The nanobody in this post covers a patch of β-strands and neighbouring loops on L-rhamnose mutarotase from Sphingomonas. Every structure and outcome here is computed rather than measured. Residues are numbered sequentially along each chain, not by an antibody scheme.

Target: MTRALFALDLDNDPELIAAYEARHAPGSVWPEIVHDIRQRGYREMEIWRVANRLVMLAEIVPEGLTPSAPELQPIIDQWESEMDAYQRPIASGSPKWLPMTRIFALDEQPAA

Starting nanobody: EVQLVESGGGLVQAGGSLRLSCVASGIIVELTVMAWYRQPPGNERDWVATIIGDIITYADSVKGRFTVSRDNAKNTLYLQMNSLEPEDTATYYCWDFMRDIWGQGTLVTVSS

Computed backbone of the complex, before any changes:
Amino acid sequence: MTRALFALDLDNDPELIAAYEARHAPGSVWPEIVHDIRQRGYREMEIWRVANRLVMLAEIVPEGLTPSAPELQPIIDQWESEMDAYQRPIASGSPKWLPMTRIFALDEQPAA
Amino acid sequence: EVQLVESGGGLVQAGGSLRLSCVASGIIVELTVMAWYRQPPGNERDWVATIIGDIITYADSVKGRFTVSRDNAKNTLYLQMNSLEPEDTATYYCWDFMRDIWGQGTLVTVSS
Repeated sequence: MTRALFALDLDNDPELIAAYEARHAPGSVWPEIVHDIRQRGYREMEIWRVANRLVMLAEIVPEGLTPSAPELQPIIDQWESEMDAYQRPIASGSPKWLPMTRIFALDEQPAA
Repeated sequence: EVQLVESGGGLVQAGGSLRLSCVASGIIVELTVMAWYRQPPGNERDWVATIIGDIITYADSVKGRFTVSRDNAKNTLYLQMNSLEPEDTATYYCWDFMRDIWGQGTLVTVSS
């Protein structure tokens, strides 16, 4: 298991932010999307927000990362197309969700 | 266009070392999840290592012998392989998990 954090921005519009959150409420995410997430190697996943910034906290099985099943691709594409209305990627030409770098760990510091 | 090109494979004696390179274009290796895989002759691809941000995770079979590094200025991922054994014989691939893009592979043959 490896903890990984990813960042993504939303359009800074309160109505779109609220709608995005509603799309992720319990039971609102399409079952095929939830299945795809689990199959791809994510054991745990949470999405957190402050203002228009999202942070996804994930537990990943690094030896078990797998591409999406080809038969799921059409519904994944539809879901991602609908999410485009809310999301504003931080960097052009990269994945929407960008892996974050850990810059500080208390456990790595000398005793004080 | 996204392209990953592995190089540095060849024939080496057991106990020897090789350094593989994966040069990327059309993506930024720092801003995605990258992995090394290998496919022994006549077998399925086996996971070798994954790099997420600066966190690197290794398969037990290569831990302590193989080291992943990244040169962001050259947009290149490396696999340093030391203490090579005949069972390390395989075609080695780099993979961009987020985009599901594989390189063409580079063959490593370890003779006894």

Each mutant is compared with the parent, the best design up to that point. Substitutions are always in the binder.

Problem: Binder T32, in CDR1, grazes target P95 and P99. What is the expected effect of T32→S?

Solution: It is expected to diminish binding. Serine grazes the same prolines, while binder T50 loses target P62 and hydrogen bonds form elsewhere. Threonine's methyl may help hold the loop's shape.

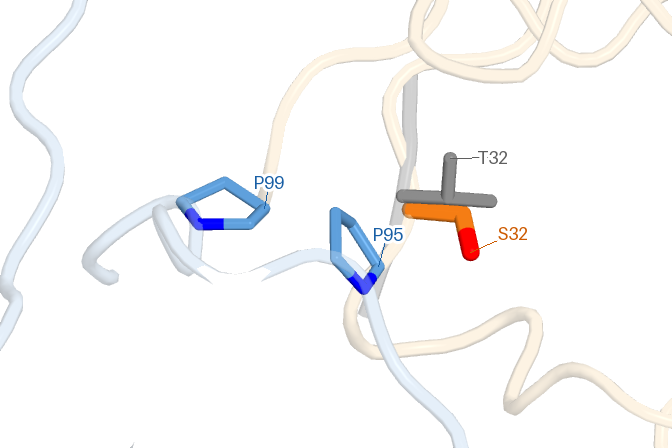
T32→S near target P95 and P99, with the old side chain gray, the new one orange and target residues blue. Only one of the repeated predictions is pictured each time, with dashes for its possible hydrogen bonds; a bond that most other predictions lack is treated as absent in the text.

Problem: CDR1's L31 brushes target P95, L98 and P99. How does L31→M change binding?

Solution: It leaves predicted binding about as is, so leucine stays. Methionine lies against target A91 and S94, apparently a fair exchange between similarly sized hydrophobic residues.

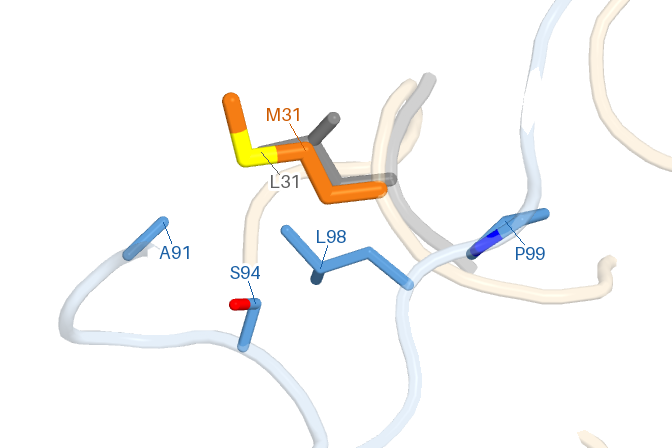
L31→M with target A91, S94, L98 and P99.

Problem: G53 in CDR2 skims target P99 and M100, and F97 in CDR3 rests against target R40, Y42 and L65. How does G53→A/F97→V fare?

Solution: It fares better in the model and becomes the parent. A53 also skims target T101, and V97 keeps only L65. The framework's hydrogen bonds shift: binder W47 and T50 release the target's P62 backbone, and binder Y37 engages that of L65. The binder may be settling differently, but neither substitution can take sole credit.

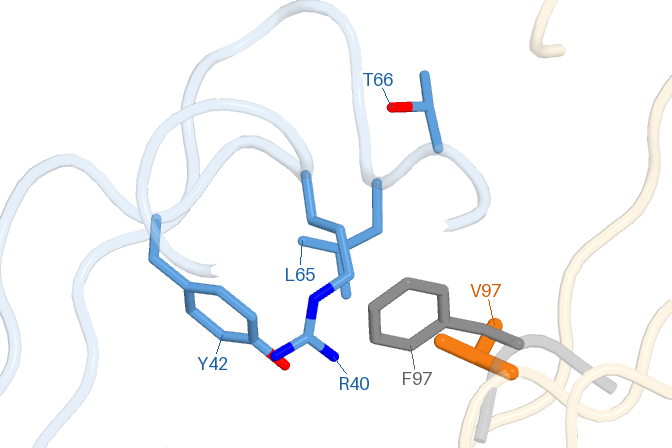
F97→V with target R40, Y42, L65 and T66.

Problem: Binder A53 lightly touches target P99, M100 and T101, and V97 meets L65. Is A53→Q/V97→F an upgrade?

Solution: No, it's a large predicted downgrade. Q53 hydrogen-bonds to target T101 and the P99 backbone, and F97 regains R40 and Y42, but binder I52 loses target F6 and T57 loses T2. The bulkier pair may lever the binder off the strands despite the extra hydrogen bonds.

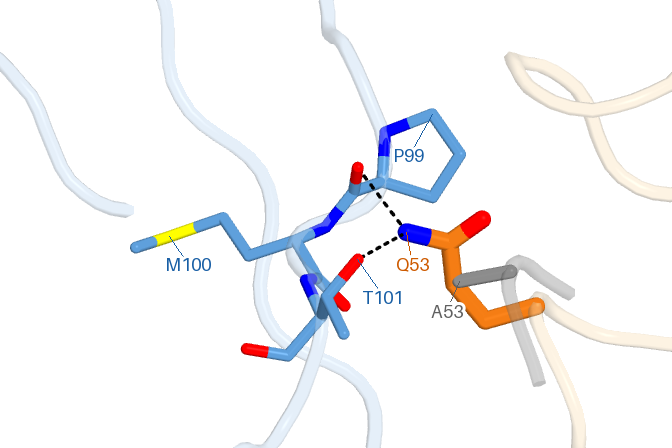
A53→Q with target P99, M100 and T101.

Problem: D100 in CDR3 just reaches target P67. Does D100→P cost us anything?

Solution: Yes, much predicted binding is lost. Proline meets Q73 on a target helix, but binder M98 loses target W97, and R99 loses its hydrogen bond to G93. Removing the charge or restricting the backbone may disturb CDR3.

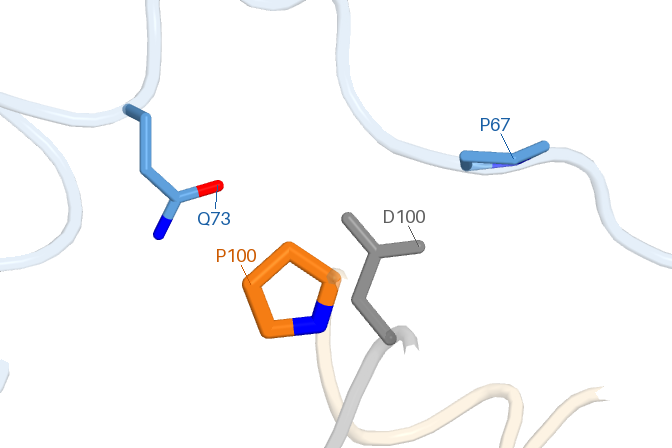
D100→P with target P67 and Q73.

Problem: Is the binder improved by D100→L, at that same light contact with target P67?

Solution: It appears not; predicted binding worsens sharply, and the model cannot place the binder reliably. Both nonpolar replacements do badly, suggesting that aspartate's polarity matters more than its slight contact implies.

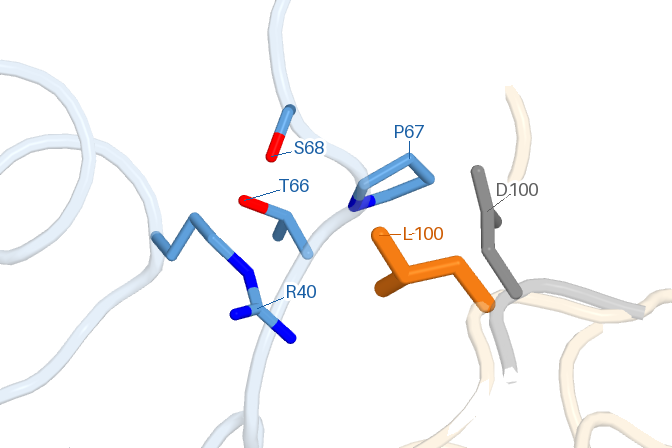
D100→L with target R40, T66, P67 and S68.

Problem: I52 in CDR2 sits against target strand residues A4 and F6. What should we expect from I52→G?

Solution: It is expected to diminish binding greatly, and no dependable binding position emerges. Glycine has no side chain to cover this hydrophobic spot, so an anchor is probably gone.

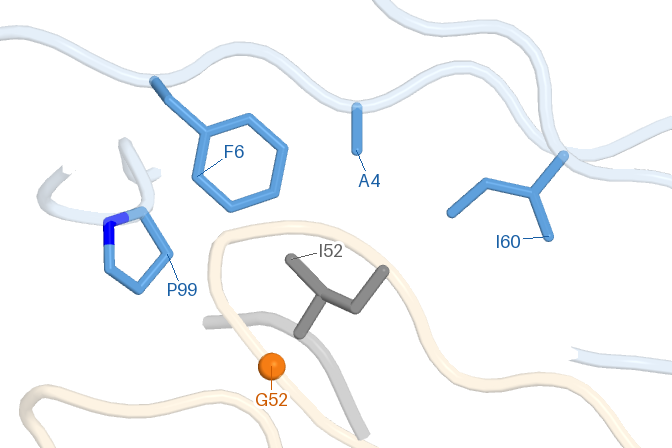
I52→G, laid onto the parent's pose, with target A4, F6, I60 and P99.

Problem: Binder L31 now leans on target S94 and L98. What does L31→F do to binding?

Solution: It erodes predicted binding. Phenylalanine keeps those partners and adds target A91, so lost contacts are not the explanation. A rigid ring may fit less comfortably than leucine or methionine.

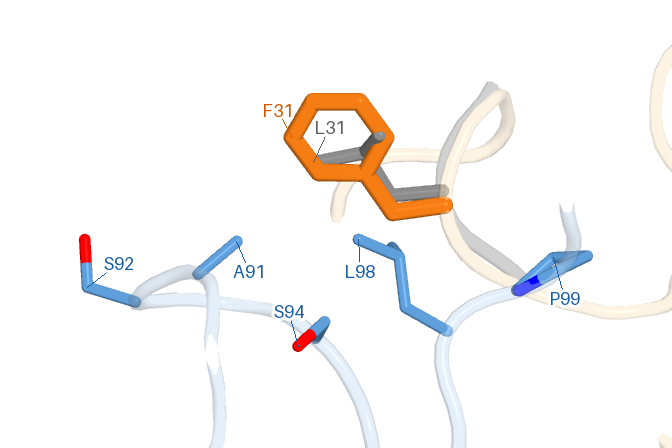
L31→F with target A91, S92, S94, L98 and P99.

Problem: CDR3's R99 hydrogen-bonds to the target's G93 backbone and touches P95. How does R99→Y compare with the parent?

Solution: It is predicted to fare better and is carried forward. Tyrosine hydrogen-bonds to the target's S94 backbone and lies along S94 and P95. Binder A53 closes on target P99, though L31 loses L98 and M98 loses W97. Aromatic rings often stack well on proline, which may explain the gain.

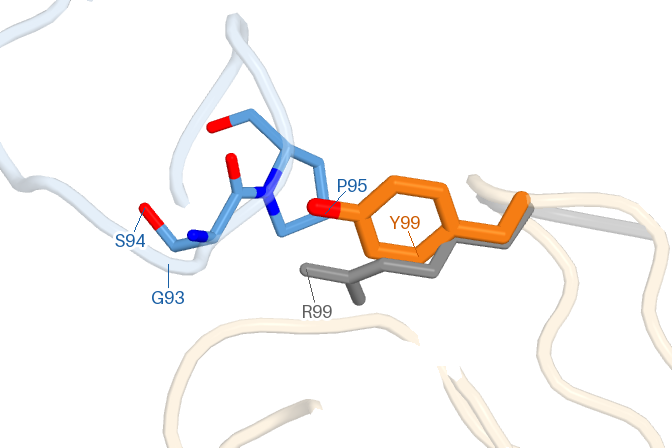
R99→Y with target G93, S94 and P95.

Problem: I27 in CDR1 contacts target S94 and P95. Is I27→L an upgrade?

Solution: No, it's a sideways move in the model, and isoleucine stays. Leucine only grazes target G93, and binder A53 eases off P99. These contacts seem to contribute little.

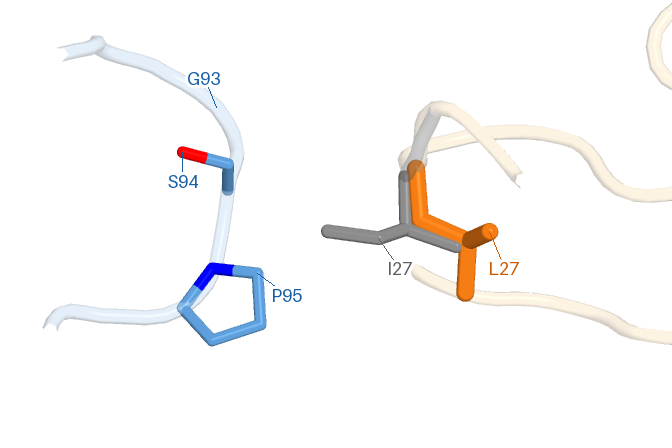
I27→L with target G93, S94 and P95.

Problem: In the current parent, binder L31 rests on target S94. Is there a cost to L31→G?

Solution: Yes, predicted binding drops. Glycine only skims target S94, P95, L98 and P99, and binder A53 loosens from P99. A medium-sized side chain probably fills this space and steadies CDR1.

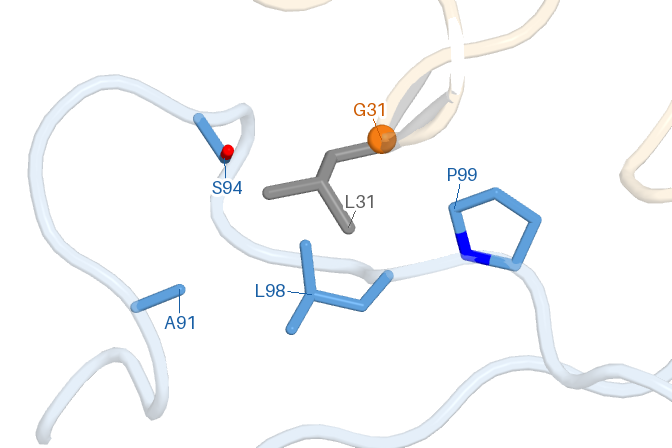
L31→G with target A91, S94, L98 and P99.

Problem: M98 in CDR3 lies against target P95. Does M98→F improve the binder?

Solution: It appears not; the prediction hardly changes, and methionine stays. Phenylalanine keeps P95 and reaches target F6 and W97. There seems to be room for a ring, but no reward for it.

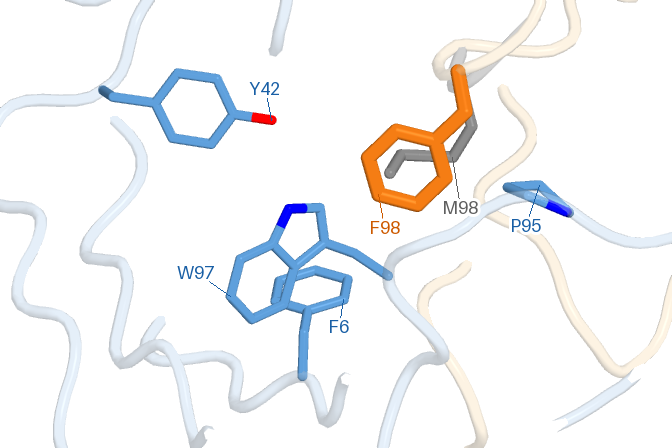
M98→F with target F6, Y42, P95 and W97.

Problem: Binder I52 covers target A4 and F6, while M98 touches P95. What is the expected effect of I52→P/M98→L?

Solution: Binding is expected to fall steeply, and the modelled placement is uncertain. Losing isoleucine is the likelier cause, given the glycine mutant, but M98→L is not tested alone.

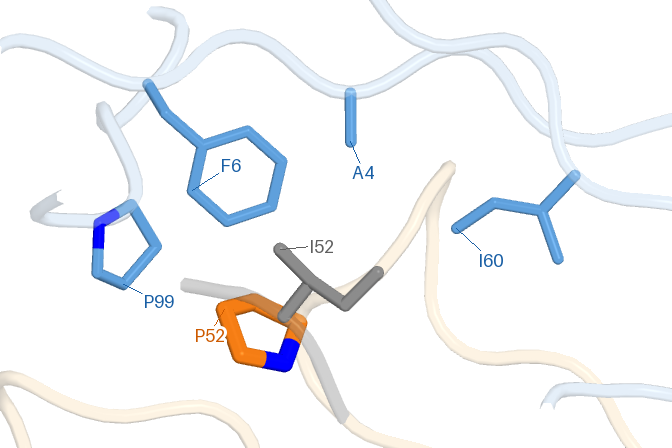
I52→P, laid onto the parent's pose, with target A4, F6, I60 and P99.

Problem: Back at binder L31, which contacts target S94, how does L31→P change binding?

Solution: It severely erodes predicted binding. Proline makes no lasting target contact, binder T32 loses target P95, and I52 slides from A4 and F6 to I60. The constrained backbone probably reshapes CDR1 and displaces the binder.

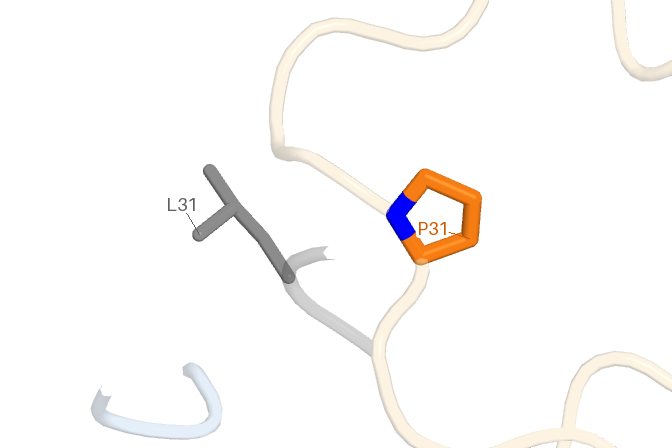
L31→P, with the parent laid onto the new pose and no target residue close enough to draw.

Problem: Binder T32 now sits against target P95. How does T32→I fare?

Solution: It fares far worse in the model. Isoleucine still meets P95, so the contacts don't explain the drop. Since serine also does worse, threonine's size and hydroxyl may both matter.

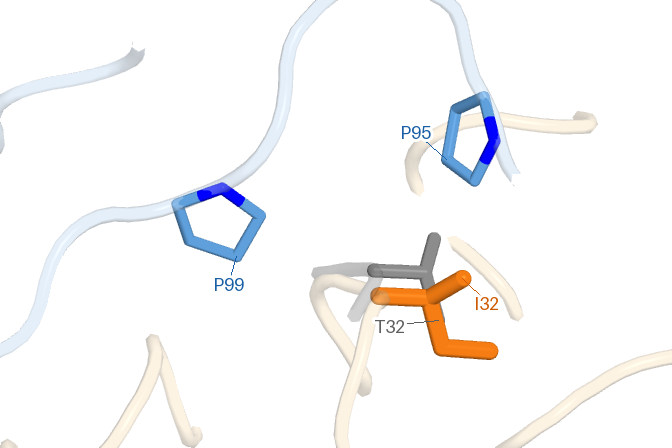
T32→I with target P95 and P99.

Problem: V33 in CDR1 contacts target F6. Is V33→P an upgrade?

Solution: No, it's a steep predicted downgrade. Proline trades F6 for target P99, while binder T32 loses P95 and Y99 loses some contact with S94. Giving up the hydrophobic contact and a backbone NH probably unsettles the fit.

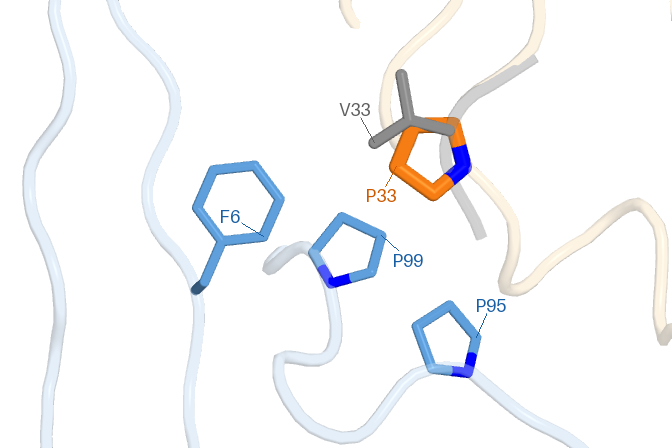
V33→P with target F6, P95 and P99.

Problem: W95 in CDR3 spans target L65, T66 and P67. Does W95→N cost us anything?

Solution: Yes, the predicted loss is large. Asparagine only brushes P67, and binder Y37 loses its hydrogen bond to the L65 backbone. A small polar side chain likely cannot replace the broad ring supporting this loop.

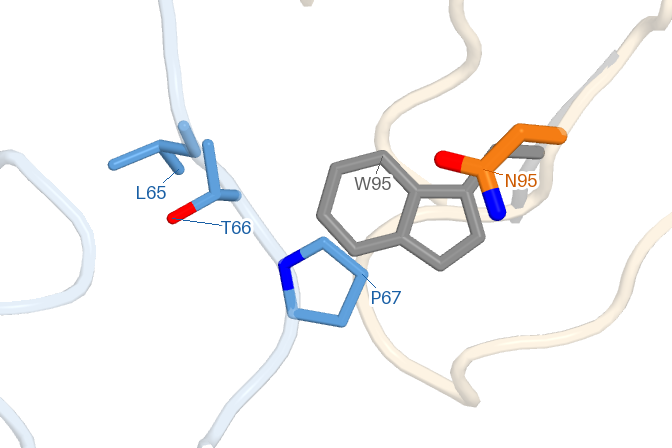
W95→N with target L65, T66 and P67.

Problem: Is the binder improved by T32→L, where threonine meets target P95?

Solution: It appears not; predicted binding is much worse. Leucine keeps P95, and binder V33 and W47 even gain target P99 and P62. The contacts again offer no explanation, but the result fits a preference for threonine's compact, polar shape.

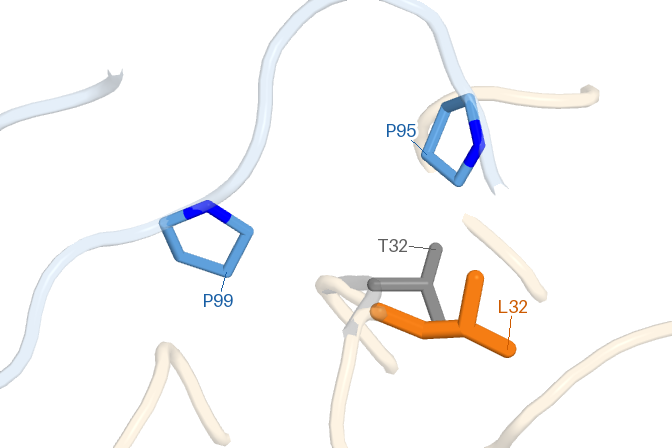
T32→L with target P95 and P99.

Problem: T57 in CDR2 touches target T2. What is the expected effect of T57→M?

Solution: It is expected to enhance binding, and the mutant becomes the parent. Methionine keeps T2 and extends to target I60 and P62, while binder I55 gains A4. Its long, flexible side chain probably covers hydrophobic surface beyond threonine's reach.

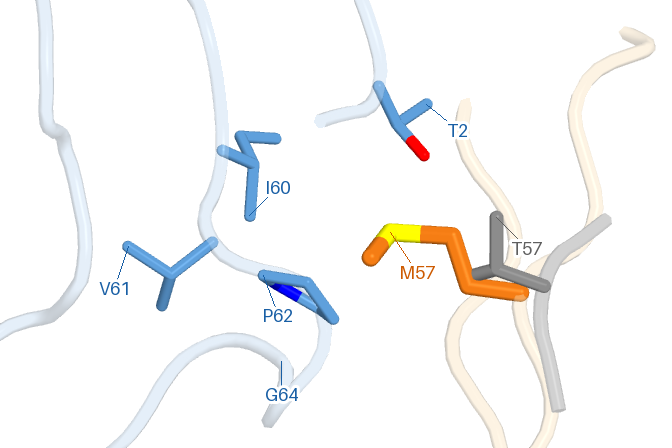
T57→M with target T2, I60, V61, P62 and G64.

The best design overall carries G53→A/T57→M/F97→V/R99→Y. It is predicted to bind far better than the starting nanobody, with a confidently modelled interface.

Final nanobody: EVQLVESGGGLVQAGGSLRLSCVASGIIVELTVMAWYRQPPGNERDWVATIIADIIMYADSVKGRFTVSRDNAKNTLYLQMNSLEPEDTATYYCWDVMYDIWGQGTLVTVSS

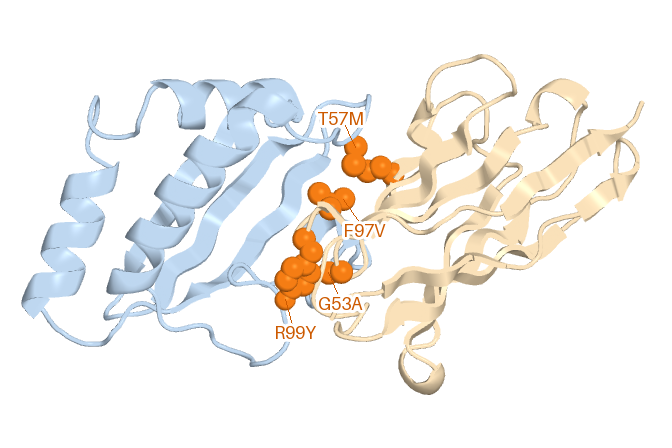
The whole final complex, with the target pale blue, the binder pale orange and side chains that differ from the start as orange spheres.

So what does this target want? The predictions favor hydrophobic cover for its strands: binder V33 and I52 over target F6, I52 and I55 over A4, and M57 across T2, I60 and P62. Along the target loop from E63 to P67, they favor the broad ring of binder W95, accompanied by framework W47 and Y37's hydrogen bond to the L65 backbone. At target S94 and P95, they favor binder Y99, which offers both a ring and a hydrogen bond.

Elsewhere on the binder, the models prefer threonine at 32, aspartate at 100, leucine or methionine at 31, and the small pair A53 and V97, which are tested only together. Positions 27 and 98 tolerate the single hydrophobic swaps tried. The predictions argue against proline at 31, 33 or 100, larger hydrophobic residues at 32, leucine at 100, and stripping down I52 or W95. Added contacts alone are a poor guide, since several mutants gain them with no predicted benefit.